How does a small protein grip a surface made mostly of loops? The site considered here, on a DUF3515 domain-containing protein from Actinomycetota, mixes hydrophobic side chains with prolines, glycines and exposed backbone, so a binder must cover greasy patches while accommodating polar groups beside them. All structures and binding outcomes here are computed predictions, with nothing measured in an assay.

The target sequence: MGRWRTVLTFAAVAMMTLSACAPTVRLQPAPEANAVECANMMVRLPDSIGELERRSVDAQSTAAYGDPTAVIVRCGLPRPGPSTLPCATVDGVDWLIDDGDQPRFVFLSYGLAPATEVIVDSDRVSGTEALQALSGAVASQSAPVGACLGAEDVFSE

The starting 66-residue minibinder: GRTIRVLPEAKGGGLRWRVLTISDDAYDRLYRLRESSEFNYFIQRLADAVHDEDDAEVERILAEIP

Co-folded model of the target and the binder:
């Protein structure tokens, strides 16, 4: 009598633990989301960023990580022109940094056409960790057509 | 004048630089900005103007450096 109730209890608990399913993240595609360069990047995106698992999305050349969403990737934006935003290089990719709506950070690749936008909730993951996880994919998109330069590049002599 | 490097080219196959010769005064003004957030802005504008072969825009940008 007791072994049957114990078996049924374990089966019910196991079934409840297998039911985790995150809903699709609704995103907007960028204007050039269909560019072959975005496809090159998208096929190399990681399945996770640290513990943030990649999620189903409904827009071309986009990705989302974490539940609730902590990182959003969108490829196909116009390459930015000259900007007073800070620029940082992470694993060979140059990023313009918009920190004006913290904890939400927006990174926009500078030297690649089309550009990739990465939106990070800095309460969930650091921008550097997110960009390091994505840099291989973003760098593989195409050859750079520009760069952010520092004094050491400009005043080399 | 002095020479600055403004536009890297062919980054993947080998690094080449487009350069710009500017007055000593413009060089010194730009050098003073080197740690400012505006530095990269002026360099990016110079790179675009050099790429477009727009000498008049180059001179306008150099005059705008504080």
């Amino acid at each position: 009598m007791g072994r049957w109730r114990t078996v049924l209890t374990f089966a019910a608990v196991a079934m409840m633990t297998l039911s985790a399913c995150a809903p699709t993240v609704r995103l907007q595609p960028a204007p050039e989301a269909n560019a072959v360069e975005c496809a090159n990047m998208m096929v190399r995106l990681p399945d996770s960023i640290g513990e943030l698992e990649r999620r189903s999305v409904d827009a071309q050349s986009t990705a989302a990580y974490g539940d609730p969403t902590a990182v959003i990737v969108r490829c196909g934006l116009p390459r930015p022109g000259p900007s007073t935003l800070p620029c940082a290089t992470v694993d060979g990719v140059d990023w313009l940094i918009d920190d004006g709506d913290q904890p939400r950070f927006v990174f926009l690749s500078y030297g690649l056409a089309p550009a990739t936008e990465v939106i990070v909730d800095s309460d969930r993951v650091s921008g550097t960790e997110a960009l390091q996880a994505l840099s291989g994919a973003v760098a593989s998109q195409s050859a750079p057509v520009g760069a952010c330069l520092g004094a050491e590049d400009v005043f080399s002599e | 004048g002095r020479t600055i490097r403004v536009l890297p080219e062919a980054k993947g196959g080998g690094l080449r630089w487009r350069v710009l010769t500017i007055s000593d005064d413009a060089y010194d003004r730009l050098y003073r900005l080197r740690e400012s957030s505006e530095f990269n802005y002026f360099i990016q504008r110079l790179a675009d103007a050099v790429h477009d072969e727009d000498d008049a825009e180059v001179e306008r940008i150099l005059a705008e450096i504080p």

The binder's two strands lie by the target's L149 and V154, its first helix meets the target's F155, and its second helix reaches across to the target's P82–T84 loop. Every change is made in the binder, on the running best, and is judged against that design.

Is the binder with E9L and V50L predicted to be weaker or stronger? Stronger, and this mutant becomes the running best. Neither position 9, in the first strand, nor position 50, in the second helix, holds a lasting contact with the target before or after, so the contacts leave the gain unexplained.

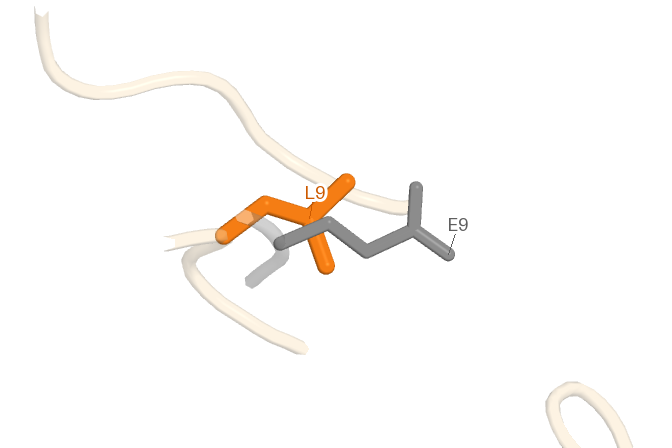
Position 9 in E9L, with no target residue near enough to draw; close-ups show old side chains in gray, new ones in orange and target residues in blue. Throughout, dashed lines are the polar contacts of just the one model drawn; the description keeps to bonds found in a majority of the models.

Are S37Q, N40R and Q44F expected to increase affinity? No; a large decrease is expected. In the second helix, S37, N40 and Q44 hydrogen-bond to the target's backbone at T84, L149 and S83, respectively. Their replacements lose all these bonds: Q37 only grazes the target, R40 meets its C87, and F44 rests against its G81, P82 and Y110. Bulk is probably a poor substitute for well-placed polar groups here.

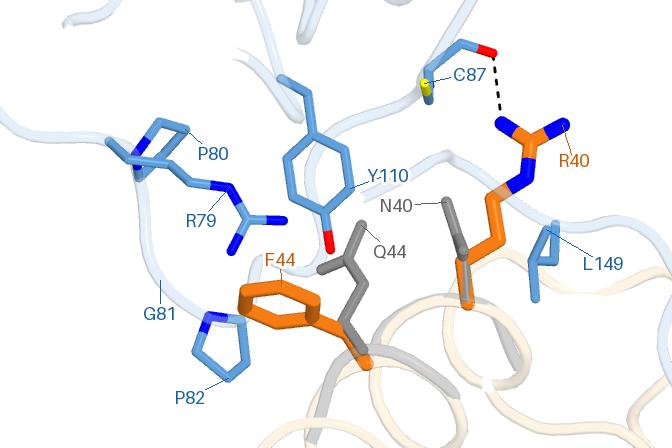
Q44F and N40R near the target's G81, P82, C87, Y110 and L149.

What are V6D, N40Y and Q44M predicted to do to the interaction? They loosen it greatly, and the binder cannot be placed reliably. The amides that bonded to the target's backbone are gone, and a charge replaces a strand valine that brushed the target's L149. Any of these could contribute.

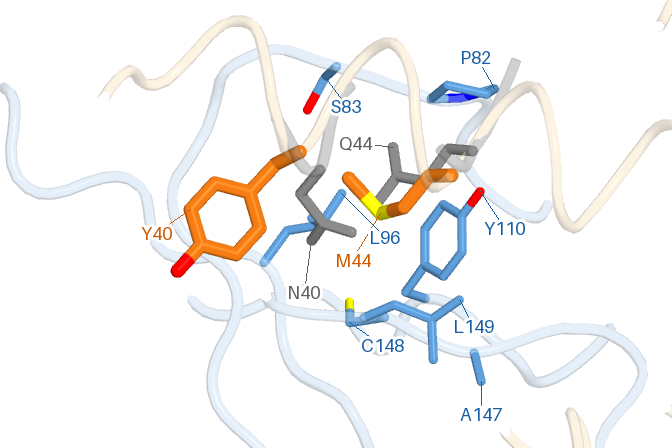
Q44M and N40Y with the target's P82, S83, Y110, C148 and L149.

Does the L7P mutant outperform the running best in predicted binding? No, it underperforms. Proline sits closer against the target's L149 than leucine did, but the binder's P8 and I43 lose that residue, and R5 loses its hydrogen bond to the target's S156. Proline restricts the backbone and lacks an amide hydrogen, so it may distort the first strand.

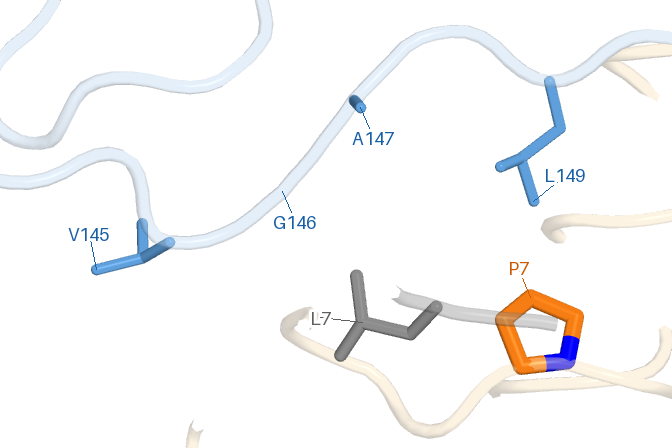
L7P beside the target's V145, G146, A147 and L149.

Weaker or stronger in the prediction: the binder with I4L, V6G and R34D? Much weaker, and the pose shifts. I4 lay against the target's V154 and F155, whereas L4 has no stable contact, and R5 lets go of the target's S156. D34 still meets the target's A151. Isoleucine and valine both favor strands, so replacing them may unsettle this edge of the binder.

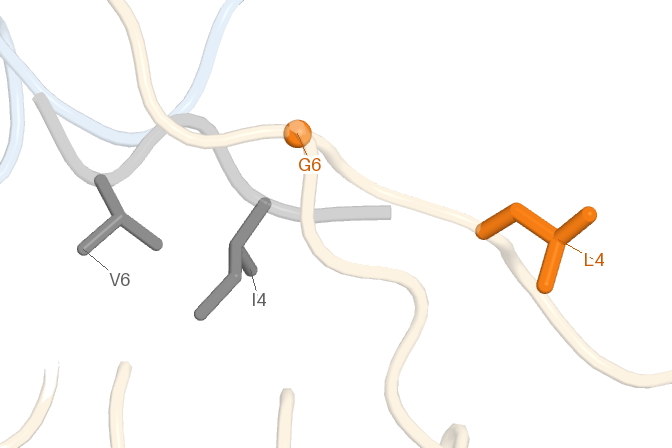
I4L and V6G, with the old binder laid onto the new pose and no target residue near enough to draw.

Should A10I and L30V be expected to raise affinity? No; a decrease is expected. Position 10 stays clear of the target. V30 still touches the target's F155, but valine is shorter than leucine and less suited to a helix, which may matter. Elsewhere, S37 loses its bond to the target's T84 backbone.

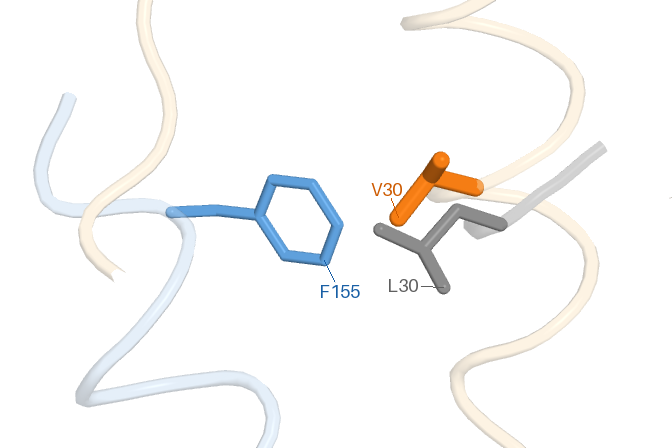
L30V next to the target's F155.

What does F39Y do to the modelled interaction? It tightens it, giving a new running best. The ring, in the second helix, keeps its place against the target's G150, A151, V154 and F155, and tyrosine adds a hydrogen bond to the G150 backbone. The binder's L7, L9 and L15 also settle against the target's L149, V145 and P144, while R5 and P8 give up some contact. Either the bond or the rearrangement could supply the gain.

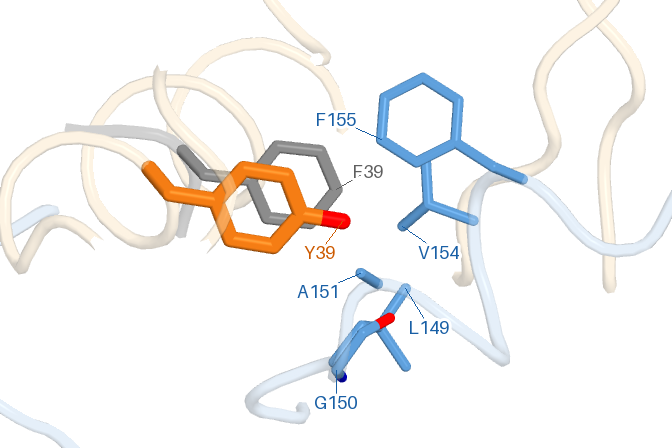
F39Y among the target's L149, G150, A151, V154 and F155.

Is it correct to say that the mutant with W17K and D48E is predicted to outperform the running best? No, it falls short. The second strand's W17 covered the target's L149, while K17 makes no lasting contact, and N40 loses its bond to the L149 backbone. E48 reaches the target's P82 better than aspartate did, but that apparently cannot make up for the lost aromatic cover.

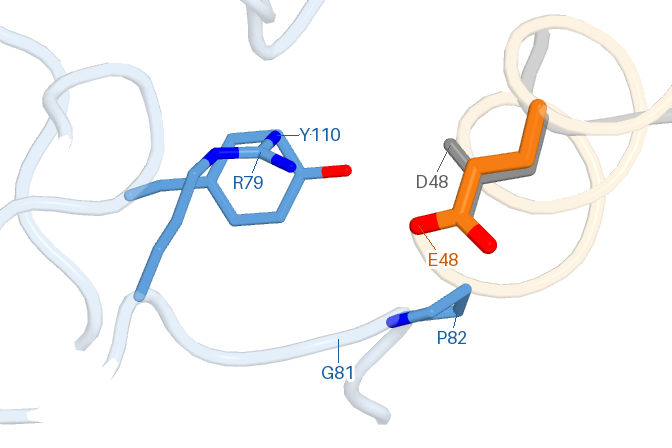
D48E near the target's R79, G81, P82 and Y110.

Is predicted binding weaker or stronger with V6I and L15P? Much weaker. I6 picks up the target's V154, but P15 abandons the target's P144–G146 stretch, where leucine lay, and N40 again loses its backbone bond. Proline in the second strand is the likelier culprit, though the changes are not tested apart.

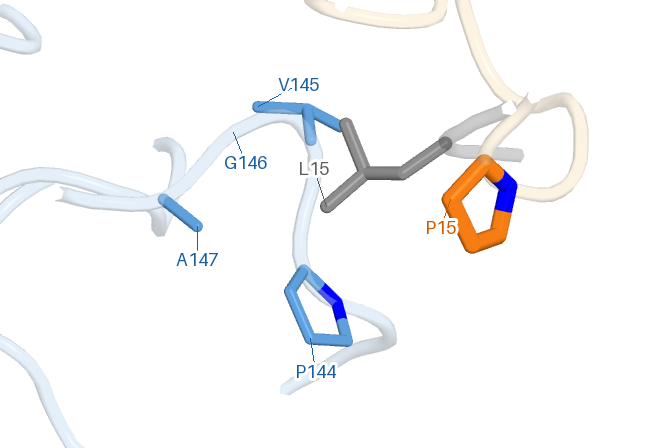
L15P beside the target's P144, V145, G146 and A147.

Is an increase in affinity expected from L30Y, Y31F and I43K? No; a large decrease is expected, and no dependable binding arrangement emerges. L30 and Y31 flanked the target's F155, and I43 met its L149 and V154. Lysine would bring a charge into that hydrophobic patch, and tyrosine at 30 could crowd it.

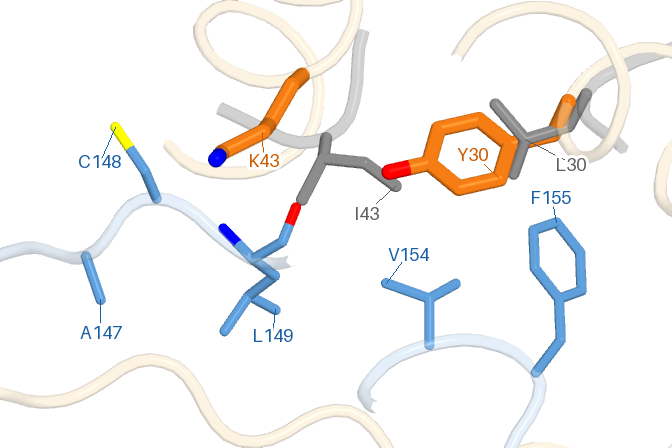
I43K and L30Y laid onto the earlier design's pose, near the target's L149, V154 and F155.

How are P8Y, E38L and Y39F predicted to affect the interaction? They tighten it, and this mutant becomes the running best. Position 8 stays off the target, L38 just brushes the target's T84, and D48 settles against its P82. F39 keeps the ring contacts but gives up the bond to the target's G150, so that bond is dispensable in this setting. Replacing a strand proline may help the fold, but the contacts do not explain the gain.

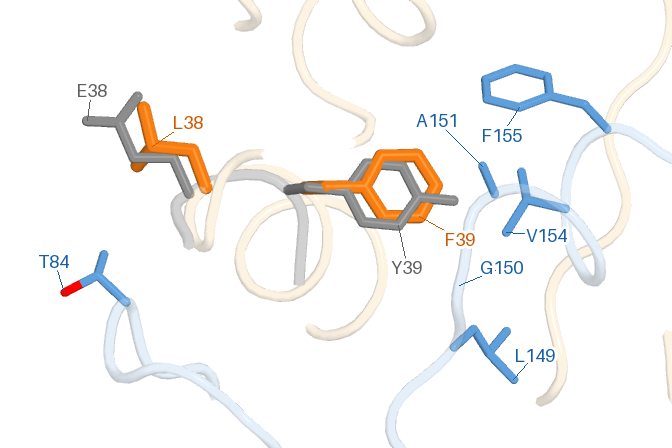
Y39F and E38L with the target's T84, G150, A151, V154 and F155.

Does the R34M mutant outdo the running best in modelled binding? No, it is on par and is not kept. Methionine in the first helix meets the target's A151 as arginine did, and R5 regains a hydrogen bond to the target's S156. The positive charge at 34 appears unnecessary.

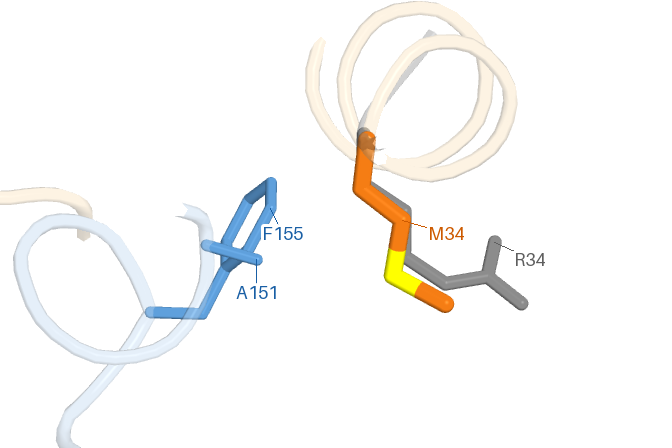
R34M near the target's A151 and F155.

Do F39W and Q44W make for a weaker or stronger predicted binder? Weaker. W39 keeps the ring contacts and bonds to the target's L149 backbone, while W44 reaches its L96 and C148 and bonds to its Y110. Yet the backbone bonds of S37, N40 and Q44 to the target's T84, L149 and S83 disappear as others form. The large rings probably push the second helix into a less favorable fit.

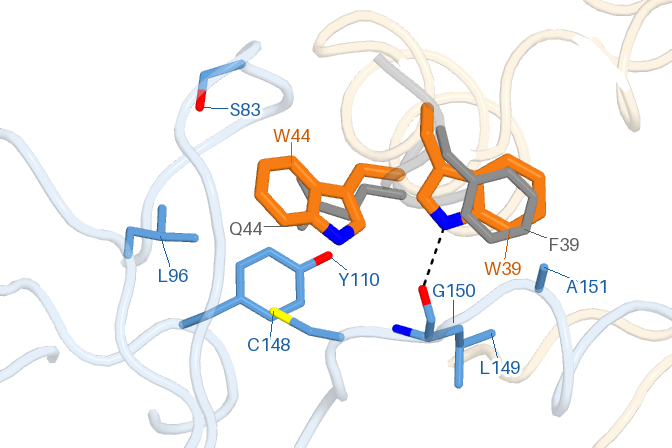
Q44W and F39W among the target's S83, L96, Y110, C148, L149 and G150.

Are L30I, I43Y and R45M expected to improve affinity? No; a large decrease is expected. I30 still meets the target's F155, Y43 its L149 and V154, and M45 its P82. Unchanged partners offer no explanation, though tyrosine may be too large for the space that isoleucine filled.

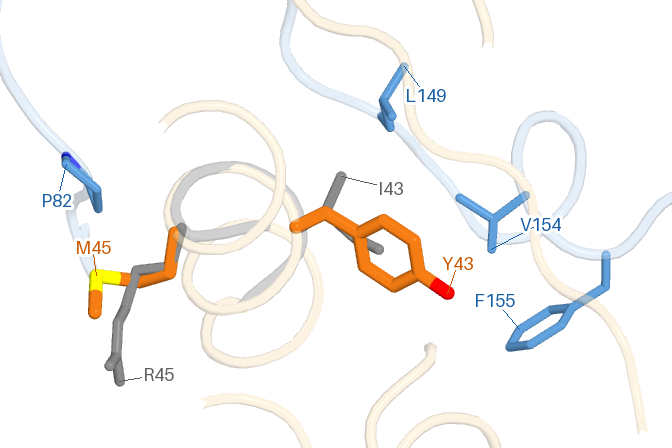
I43Y and R45M with the target's P82, L149, V154 and F155.

What do L7F, N40Q and R45M do to the computed interaction? They loosen it. F7 touches the target's A147 as well as L149, Q40 preserves the bond to the L149 backbone, and M45 stays against the target's P82. The contacts give no clear cause, and keeping that bond evidently does not guarantee the outcome.

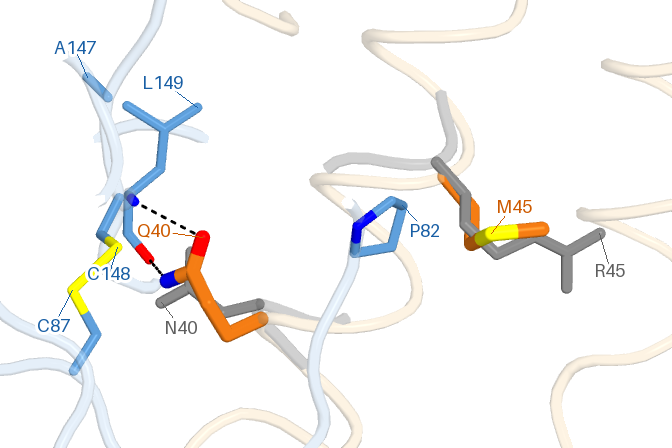
N40Q and R45M near the target's P82, C87, C148 and L149.

Is the R5N mutant predicted to outperform the running best? No, the two are on par, and arginine stays. Both residues bond to the target's D153 backbone and pair backbone to backbone with its V154. Asparagine adds bonds to the target's V154 and S156 without a notable gain, suggesting that the shared backbone contacts matter more than the side chain.

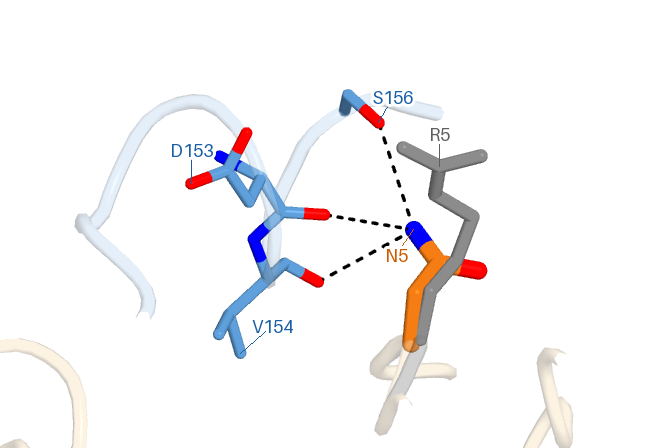
R5N beside the target's D153, V154 and S156.

The best design overall carries P8Y, E9L, E38L and V50L, with position 39 back at phenylalanine. Its modelled interface is confident, and it is predicted to bind far better than the start.

Its sequence: GRTIRVLYLAKGGGLRWRVLTISDDAYDRLYRLRESSLFNYFIQRLADALHDEDDAEVERILAEIP

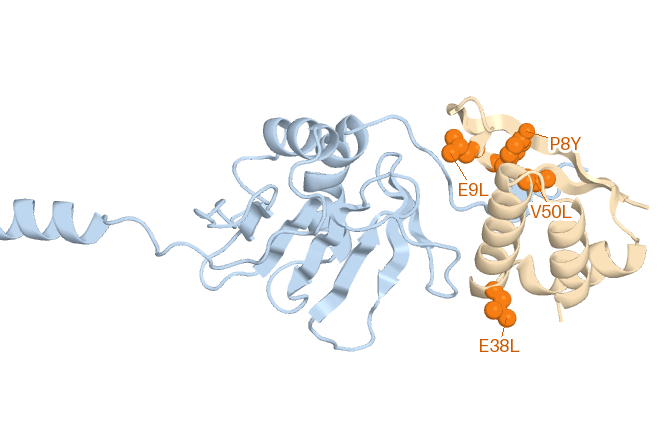
The whole final complex, with the target in pale blue, the binder in pale orange and side chains that differ from the start as orange spheres.

So what does this target want? The predictions favor hydrophobic cover for its L149, V154 and F155, supplied by the binder's I4, L7, W17, Y27, L30, Y31 and I43, with phenylalanine or tyrosine at 39. They favor compact polar side chains, S37, N40 and Q44, bonding to the target's backbone at T84, L149 and S83. The binder's Y41, R45 and D48 border the target's P82, and its L9 and L15 rest against the target's P144–G146 stretch. Positions 5 and 34 tolerate asparagine and methionine, respectively.

The predictions disfavor proline at 7 or 15, lysine at 17 or 43, bulky replacements at 40, 43 or 44, and exchanging L30 for valine, isoleucine or tyrosine, although most of this evidence comes from combined changes. Overall, they favor preserving the central contacts and varying the margins, where all the retained changes lie.